Designing a minibinder against a DUF413 protein from Haemophilus influenzae

The starting design is a helical minibinder of 81 residues that rests its second and third helices against the target, a DUF413 domain-containing protein from Haemophilus influenzae. All structures and binding effects described here are computed predictions, and none has been measured.

Target sequence: MAASFSVTRRFFDDKNYPRGFSRHGDYTIKESQVLEQYGQAFKALDLGEREPATKEEKDFVAFCRGERAAETFFEKTWNKYRTRINTKNVFTPYLVM

Starting design: SFDYIDKAAEVLKEKFKEYEKSGSKELYKQLLYEMRETFSNILKEHGITDKEDPAFKYWRKRRDEVFDLAYAFYRKVKAQQ

Predicted complex (target, then binder):
């Protein structure tokens, strides 16, 4: 079995965090490290680019889909991140044209 | 009845068909956000917390159906770009 949340590169968000996650007052050092180290995997799982393989990844996807609340530090960190970037780029998902 | 779950699921499926037509990454992200919020709010608004509740089981079935459809469209569009 592959290790949980494997990545091929560090995760950045130059649009919302041009100086890195730790230099904008939004995240602790630990949260910033988690985002940098695992964010590629979090994003791929959340978007459906990658199928979850481990229990931790399956639980993470269940959190992403709204079945469970964020419980682990990884889930809480990703929830904080995606909530903040969605607030900055507010969508109106229920607009009917 | 579970009409409120069915109605939400069918609306979302139609919206993801629009994503398949356009191939817009921004539309996909917007629809994923909308889908997550829609299904999460159903649980909150109807007080559905017990995994053994028939409403929870039906909600999970329909939610998984729509997510699987969305992922299939995303992968198809990405492969064509």
């Amino acid at each position: 079995m592959a290790a949980s949340f494997s990545v091929t590169r560090r995760f950045f968000d130059d649009k919302n965090y041009p100086r890195g996650f730790s230099r904008h007052g939004d995240y602790t050092i630990k949260e910033s490290q988690v985002l940098e180290q695992y964010g590629q995997a979090f994003k791929a799982l959340d978007l459906g680019e990658r199928e979850p393989a481990t229990k931790e990844e399956k639980d993470f996807v269940a959190f992403c889909r709204g079945e469970r609340a964020a419980e682990t530090f990884f889930e809480k960190t990703w929830n904080k991140y995606r909530t903040r970037i969605n607030t900055k780029n507010v969508f109106t998902p229920y607009l009917v044209m | 009845s579970f009409d409120y779950i069915d109605k939400a699921a069918e609306v979302l499926k139609e919206k993801f068909k629009e994503y398949e037509k356009s191939g817009s990454k921004e539309l996909y992200k917007q629809l994923l956000y909308e889908m997550r919020e829609t299904f999460s709010n159903i649980l909150k608004e109807h007080g559905i917390t017990d995994k053994e509740d028939p409403a929870f089981k039906y909600w999970r079935k329909r939610r998984d159906e729509v997510f699987d459809l969305a992922y299939a469209f995303y992968r198809k569009v990405k492969a064509q770009q």

On the binder's helix 2, Y28 and L32 lie against target L47, Y33 meets target N86, and R36 pairs with target D46. On helix 3, binder D64, F67 and Y71 surround target R65, while R60, R63, R75 and K78 form salt bridges with the target's E67, E51 and E49. Substitutions are always in the binder, and each variant is compared with the reference, the best design so far.

1. Q: What happens when R36Q, R63Q and R75M are made together? A: Predicted binding is far weaker. These arginines form salt bridges with target D46, E67 and E51, respectively, and the variant has no reliable placement. Losing three complementary charges is a plausible cause, though their shares cannot be separated.

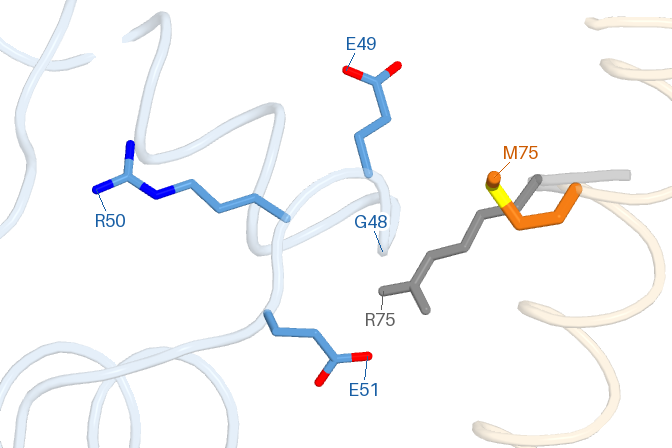
R75M, laid onto the earlier design's pose near target G48, E49, R50 and E51, with the old side chain gray, the new one orange and target residues blue. In every panel, a dashed line is a polar contact in that particular model; the text goes by what most predictions agree on, which may be fewer bonds.

2. Q: How does Y28K fare on helix 2? A: The predicted effect is negative. The tyrosine lies against target L47 and hydrogen-bonds to its backbone, whereas the lysine variant's position is uncertain. A flexible, charged chain is probably a poor stand-in for a ring beside this leucine.

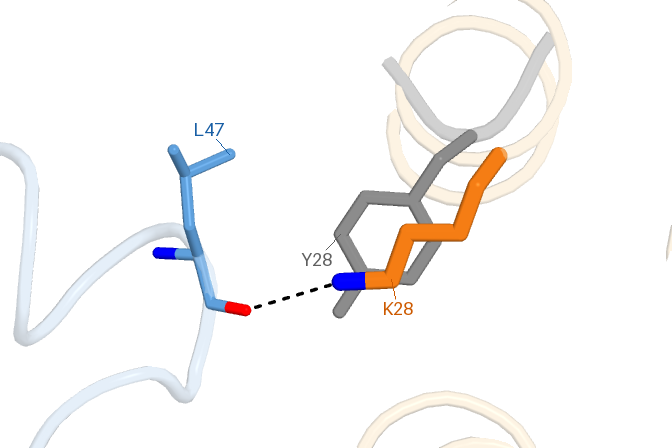
Y28K beside target L47.

3. Q: What does K25Q do on the same helix? A: Predicted affinity is higher, and this variant becomes the reference. Neither side chain holds a steady target contact, so the gain has no direct explanation. Elsewhere, binder Y33 shifts from target N86 to V96, binder R36 comes against target R65, and binder K78 loses its salt bridge with target E49.

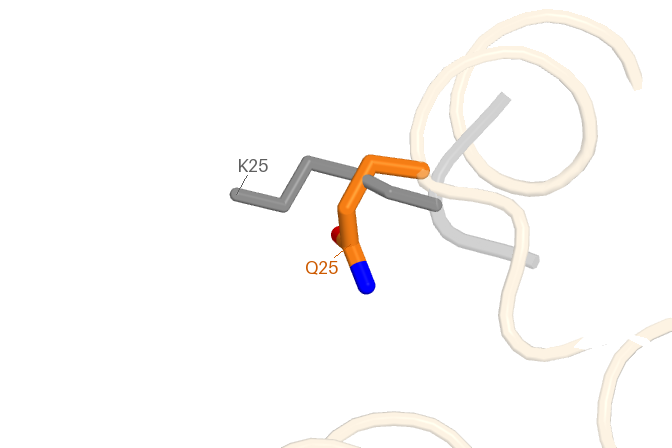
K25Q, with no target residue close enough to draw.

4. Q: What comes of R75Q on helix 3? A: It is strongly disfavored by the calculation. The arginine hydrogen-bonds to the backbone of target G48 and pairs with E51 in the same loop. Glutamine can donate hydrogen bonds but is shorter and neutral, which may be why no dependable complex emerges.

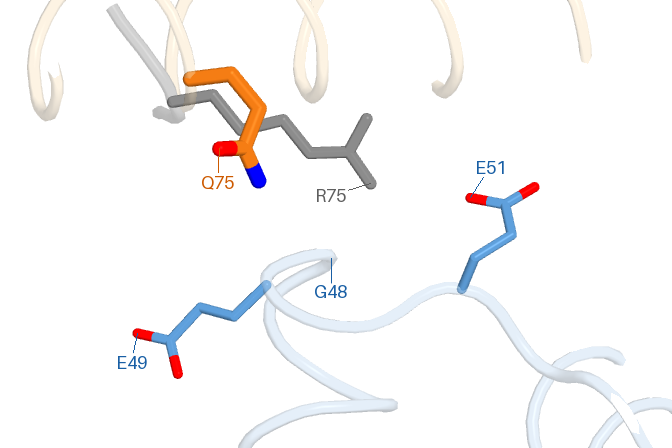
R75Q near target G48, E49 and E51.

5. Q: What about R36D with R75T? A: Predicted affinity is much lower, and the binder's placement is unresolved. Aspartate might seem to suit position 36, where the arginine lies against target R65 and near R82. Threonine at 75, however, is probably too short to reach target G48 and E51, and could mask any benefit.

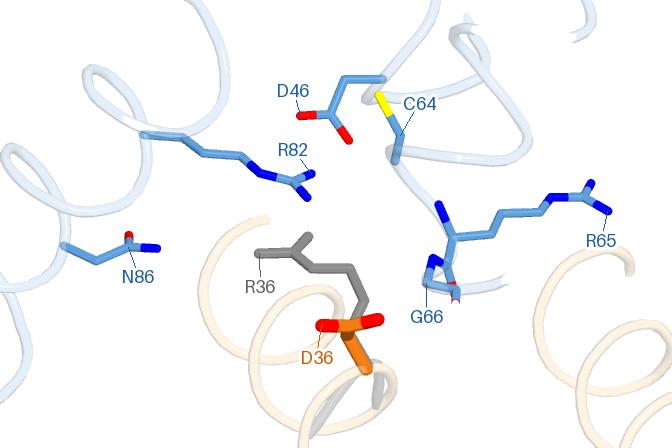
R36D, laid onto the earlier design's pose near target D46, R65 and R82.

6. Q: How does R75H compare with the reference? A: The predicted effect is strongly negative, with no trustworthy binding geometry. Histidine is short and mostly uncharged at neutral pH. Together with R75Q, this suggests that engaging target G48 and E51 takes arginine's reach, its charge or both.

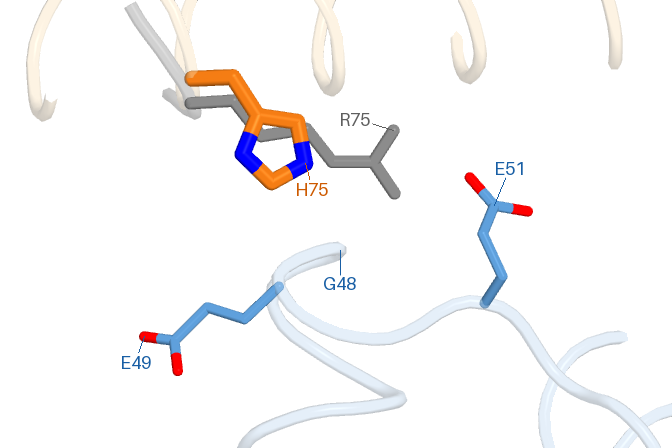
R75H near target G48, E49 and E51.

7. Q: What is the effect of D68Y on helix 3? A: Predicted binding is much weaker. In the reference, this aspartate forms a salt bridge with target R65. Tyrosine removes the charge and adds bulk, either of which could explain why the variant cannot be placed reliably.

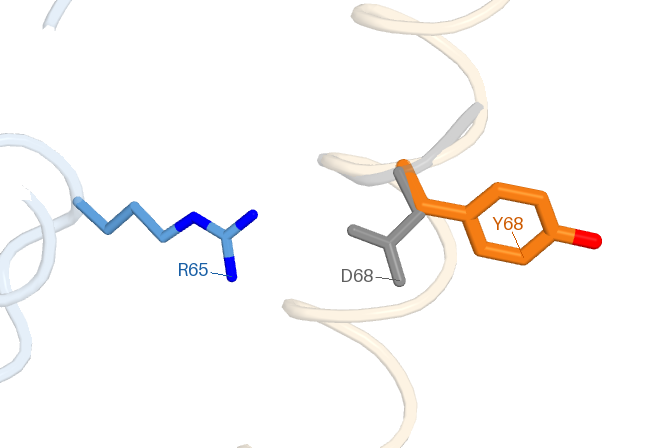
D68Y, laid onto the earlier design's pose beside target R65.

8. Q: What follows from combining R36M and K78M? A: The calculation heavily disfavors the pair and leaves the complex ill-defined. Binder R36 rests against target R65, while K78 only grazes target E49. Methionine retains a long chain but no charge, so these polar surroundings may suit it poorly; neither substitution is tested alone.

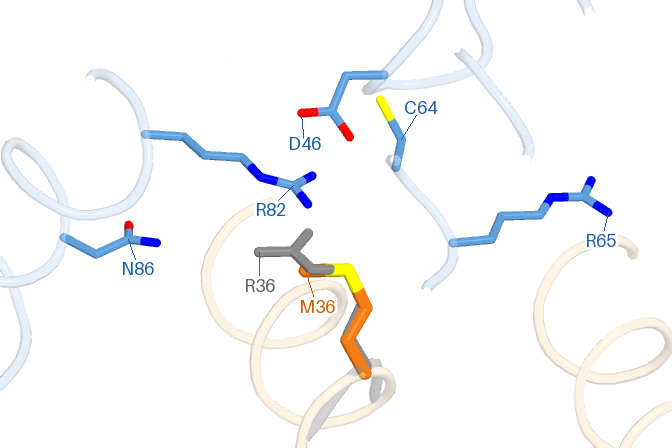
R36M, laid onto the earlier design's pose near target D46, R65 and R82.

9. Q: How does Y71T turn out? A: Predicted affinity falls sharply. The tyrosine spans target L47, G48 and R65 and hydrogen-bonds to R65, linking two parts of the site. Threonine keeps a hydroxyl but presumably cannot cover that distance, and the variant has no convincing docked position.

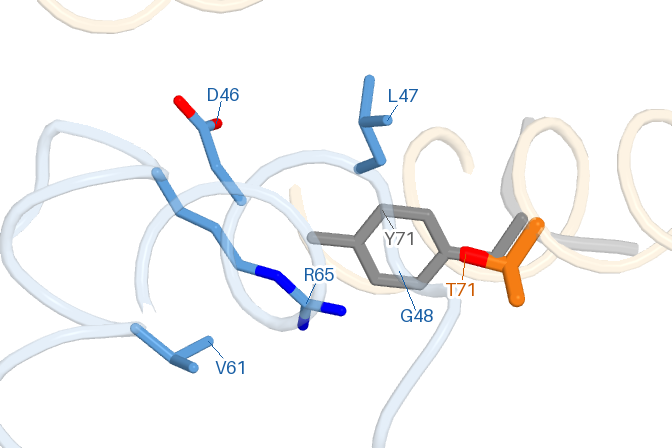
Y71T among target D46, L47, G48, V61 and R65.

10. Q: What does L32M do on helix 2? A: Its predicted effect is strongly negative. The leucine sits against target L47, and with methionine the binding geometry becomes uncertain. Both are hydrophobic, so the longer side chain may fit poorly, although the contacts do not establish this.

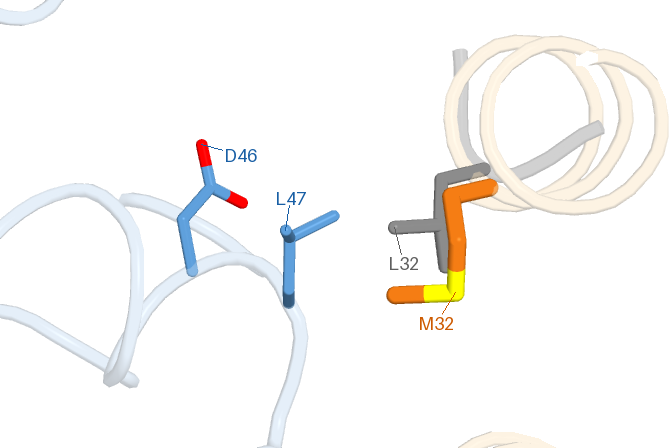
L32M near target D46 and L47.

11. Q: What happens with E10D and K29E together? A: Predicted binding is stronger, and both substitutions carry forward. Binder K29 sits near the like charge of target K43, whereas E29 forms a salt bridge with it and also touches target L47. Position 10, on helix 1, has no steady target contact either way. The charge reversal is the likelier contributor, though it is not isolated.

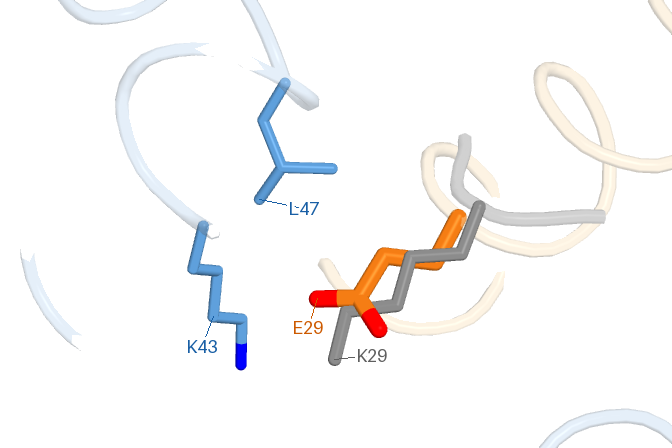
K29E beside target K43 and L47.

12. Q: How does D64S fare on helix 3? A: It is favored by the calculation and joins the reference. The salt bridge with target R65 gives way to hydrogen bonds with that residue, one involving backbone. Binder R63 also trades its salt bridge with target E67 for a hydrogen bond to the G66 backbone. The smaller serine may let the helix settle closer.

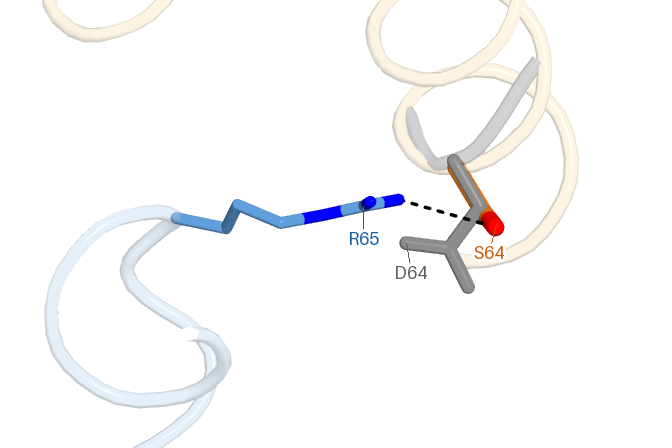
D64S beside target R65.

13. Q: What do R36K, S64D and F67Y do in combination? A: Predicted affinity is far lower, without a reliable model of the complex. Here binder R36 pairs with target D46 and lies against R82, S64 hydrogen-bonds to target R65, and F67 leans on R65. Returning to aspartate undoes the previous gain, but the other two substitutions may also contribute.

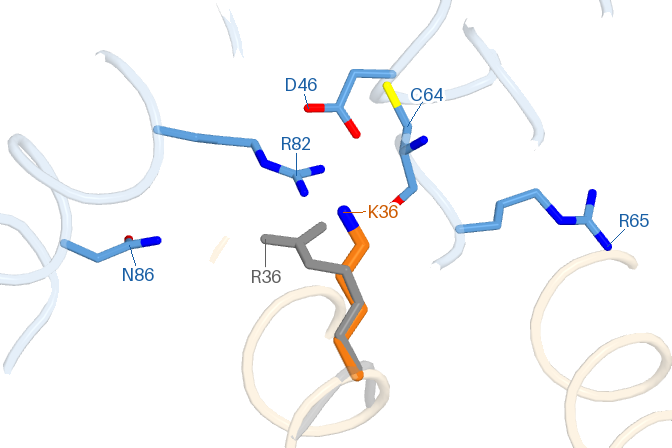
R36K, laid onto the earlier design's pose near target D46, R65 and R82.

14. Q: What is the result of E26W on helix 2? A: Predicted binding is essentially unchanged, so the reference stays. The glutamate has no steady target contact, and the tryptophan merely brushes target N89. A large ring at this edge apparently adds little useful contact.

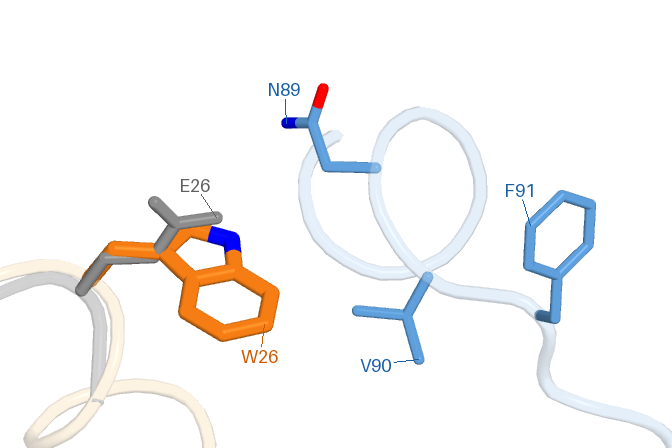
E26W near target N89, V90 and F91.

15. Q: What about Y28M, Q30W and R75T together? A: The set is strongly disfavored by the calculation, and its placement is doubtful. It replaces the residues touching target L47, F91 and the G48–E51 loop, respectively. Earlier single substitutions at 28 and 75 also lower predicted affinity, so little can be concluded about W30.

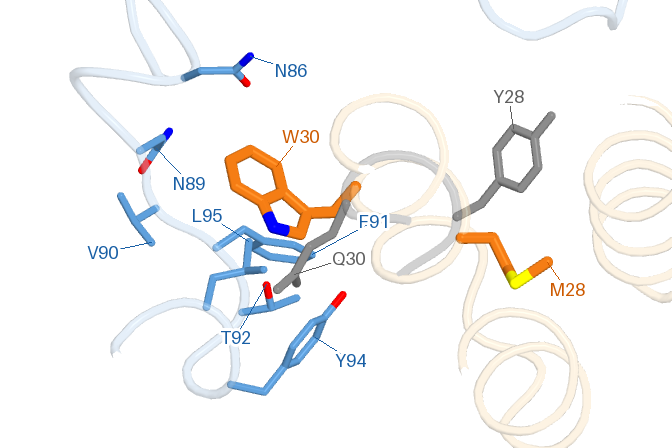
Q30W and Y28M, with target residues including N86, F91 and Y94.

16. Q: How does a variant with E26K, Q30S and R63W compare? A: Predicted binding is far weaker, and no clear arrangement emerges. Binder E26 has no steady contact, Q30 touches target F91, and R63 hydrogen-bonds to the backbone of target R65 and G66. Tryptophan is unlikely to reproduce those bonds, but it cannot be singled out.

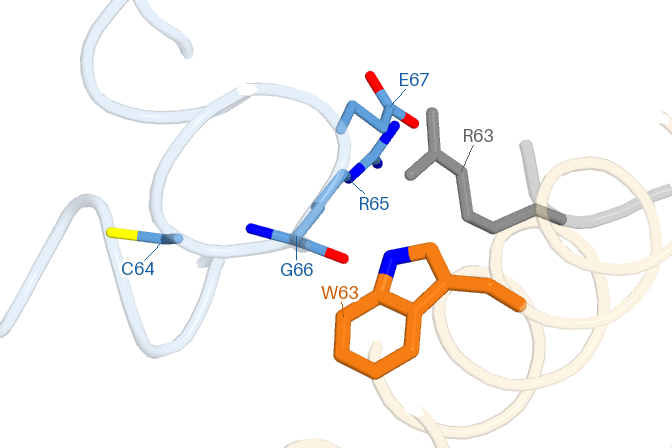
R63W near target C64, R65, G66 and E67.

17. Q: What does E37M do on helix 2? A: The predicted effect is positive, making this the new reference. Neither residue holds a steady target contact. Binder R36 loses its salt bridge with target D46, and binder S64 loses one hydrogen bond to target R65, so the contacts leave the gain unexplained.

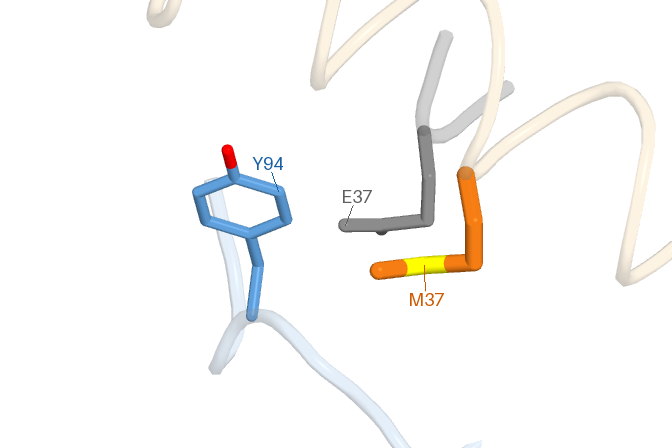
E37M near target Y94.

18. Q: What comes of K15G, L32A and Y33L? A: Predicted affinity stays about level, and none is carried forward. Position 15 has no steady target contact, A32 retains only a faint touch on target L47, and L33 meets target N86 as the tyrosine does. Smaller side chains at 32 and 33 seem tolerable, at least in this combination.

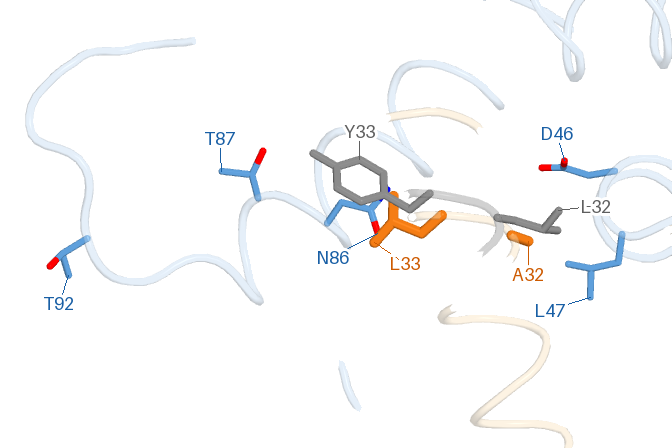
Y33L and L32A near target D46, L47, N86, T87 and T92.

19. Q: What happens with L32A, A72K and Y74V? A: Predicted binding is stronger, and all three are kept. A32 again hardly reaches target L47, and position 72 has no steady contact before or after. Y74 lies against target L47 and E49, whereas V74 meets G48 and E49. Target E49 also gains a hydrogen bond from binder Q25 and a salt bridge from binder K78. Smaller side chains may give this loop room, though no single substitution can take the credit.

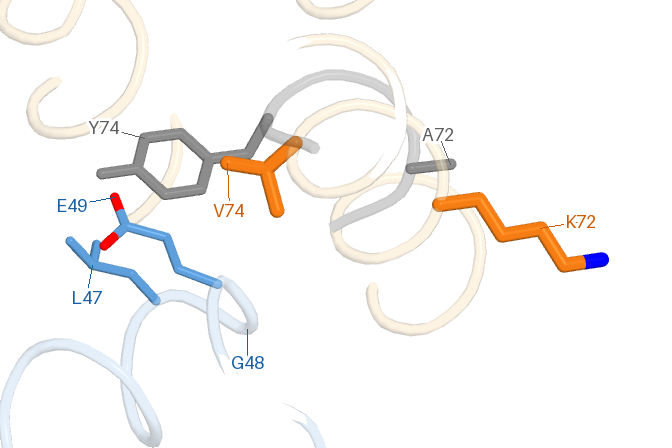
Y74V and A72K near target L47, G48 and E49.

Variant 19 is the best design overall, carrying E10D, K25Q, K29E, L32A, E37M, D64S, A72K and Y74V. Its predicted binding is far stronger than the starting design's, and its interface is modelled with confidence.

Final design: SFDYIDKAADVLKEKFKEYEKSGSQELYEQLAYEMRMTFSNILKEHGITDKEDPAFKYWRKRRSEVFDLAYKFVRKVKAQQ

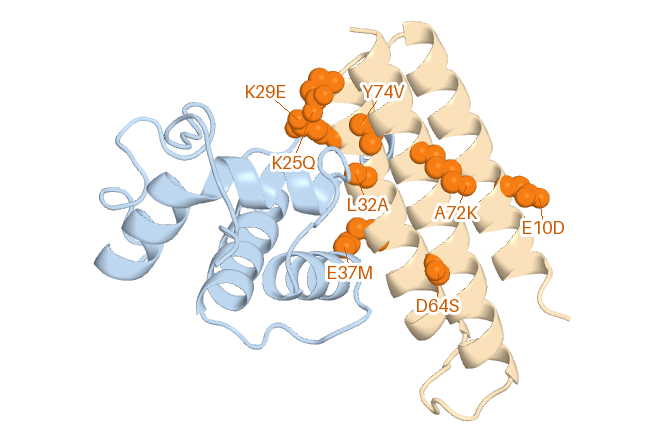
The whole final complex, with the target pale blue, the binder pale orange and the side chains that differ from the start as orange spheres.

The predictions favor a binder that grips the target's L47–E51 stretch and R65 together. Single substitutions support keeping binder Y28 against target L47, Y71 across L47 and R65, the long, positive R75 at G48 and E51, and the acidic D68 opposite R65. At position 64, a small hydrogen-bonding serine is preferred to aspartate.

Evidence from combined substitutions is less direct. It favors an acid at binder position 29 facing target K43, and compact side chains at 32 and 74, with Q25 and K78 engaging target E49. Binder R36, R63 and F67 are prudent to retain, although none is changed alone. The calculations argue against shortening or neutralizing R75, replacing Y28 with lysine or Y71 with threonine, and placing tyrosine at 68 or methionine at 32.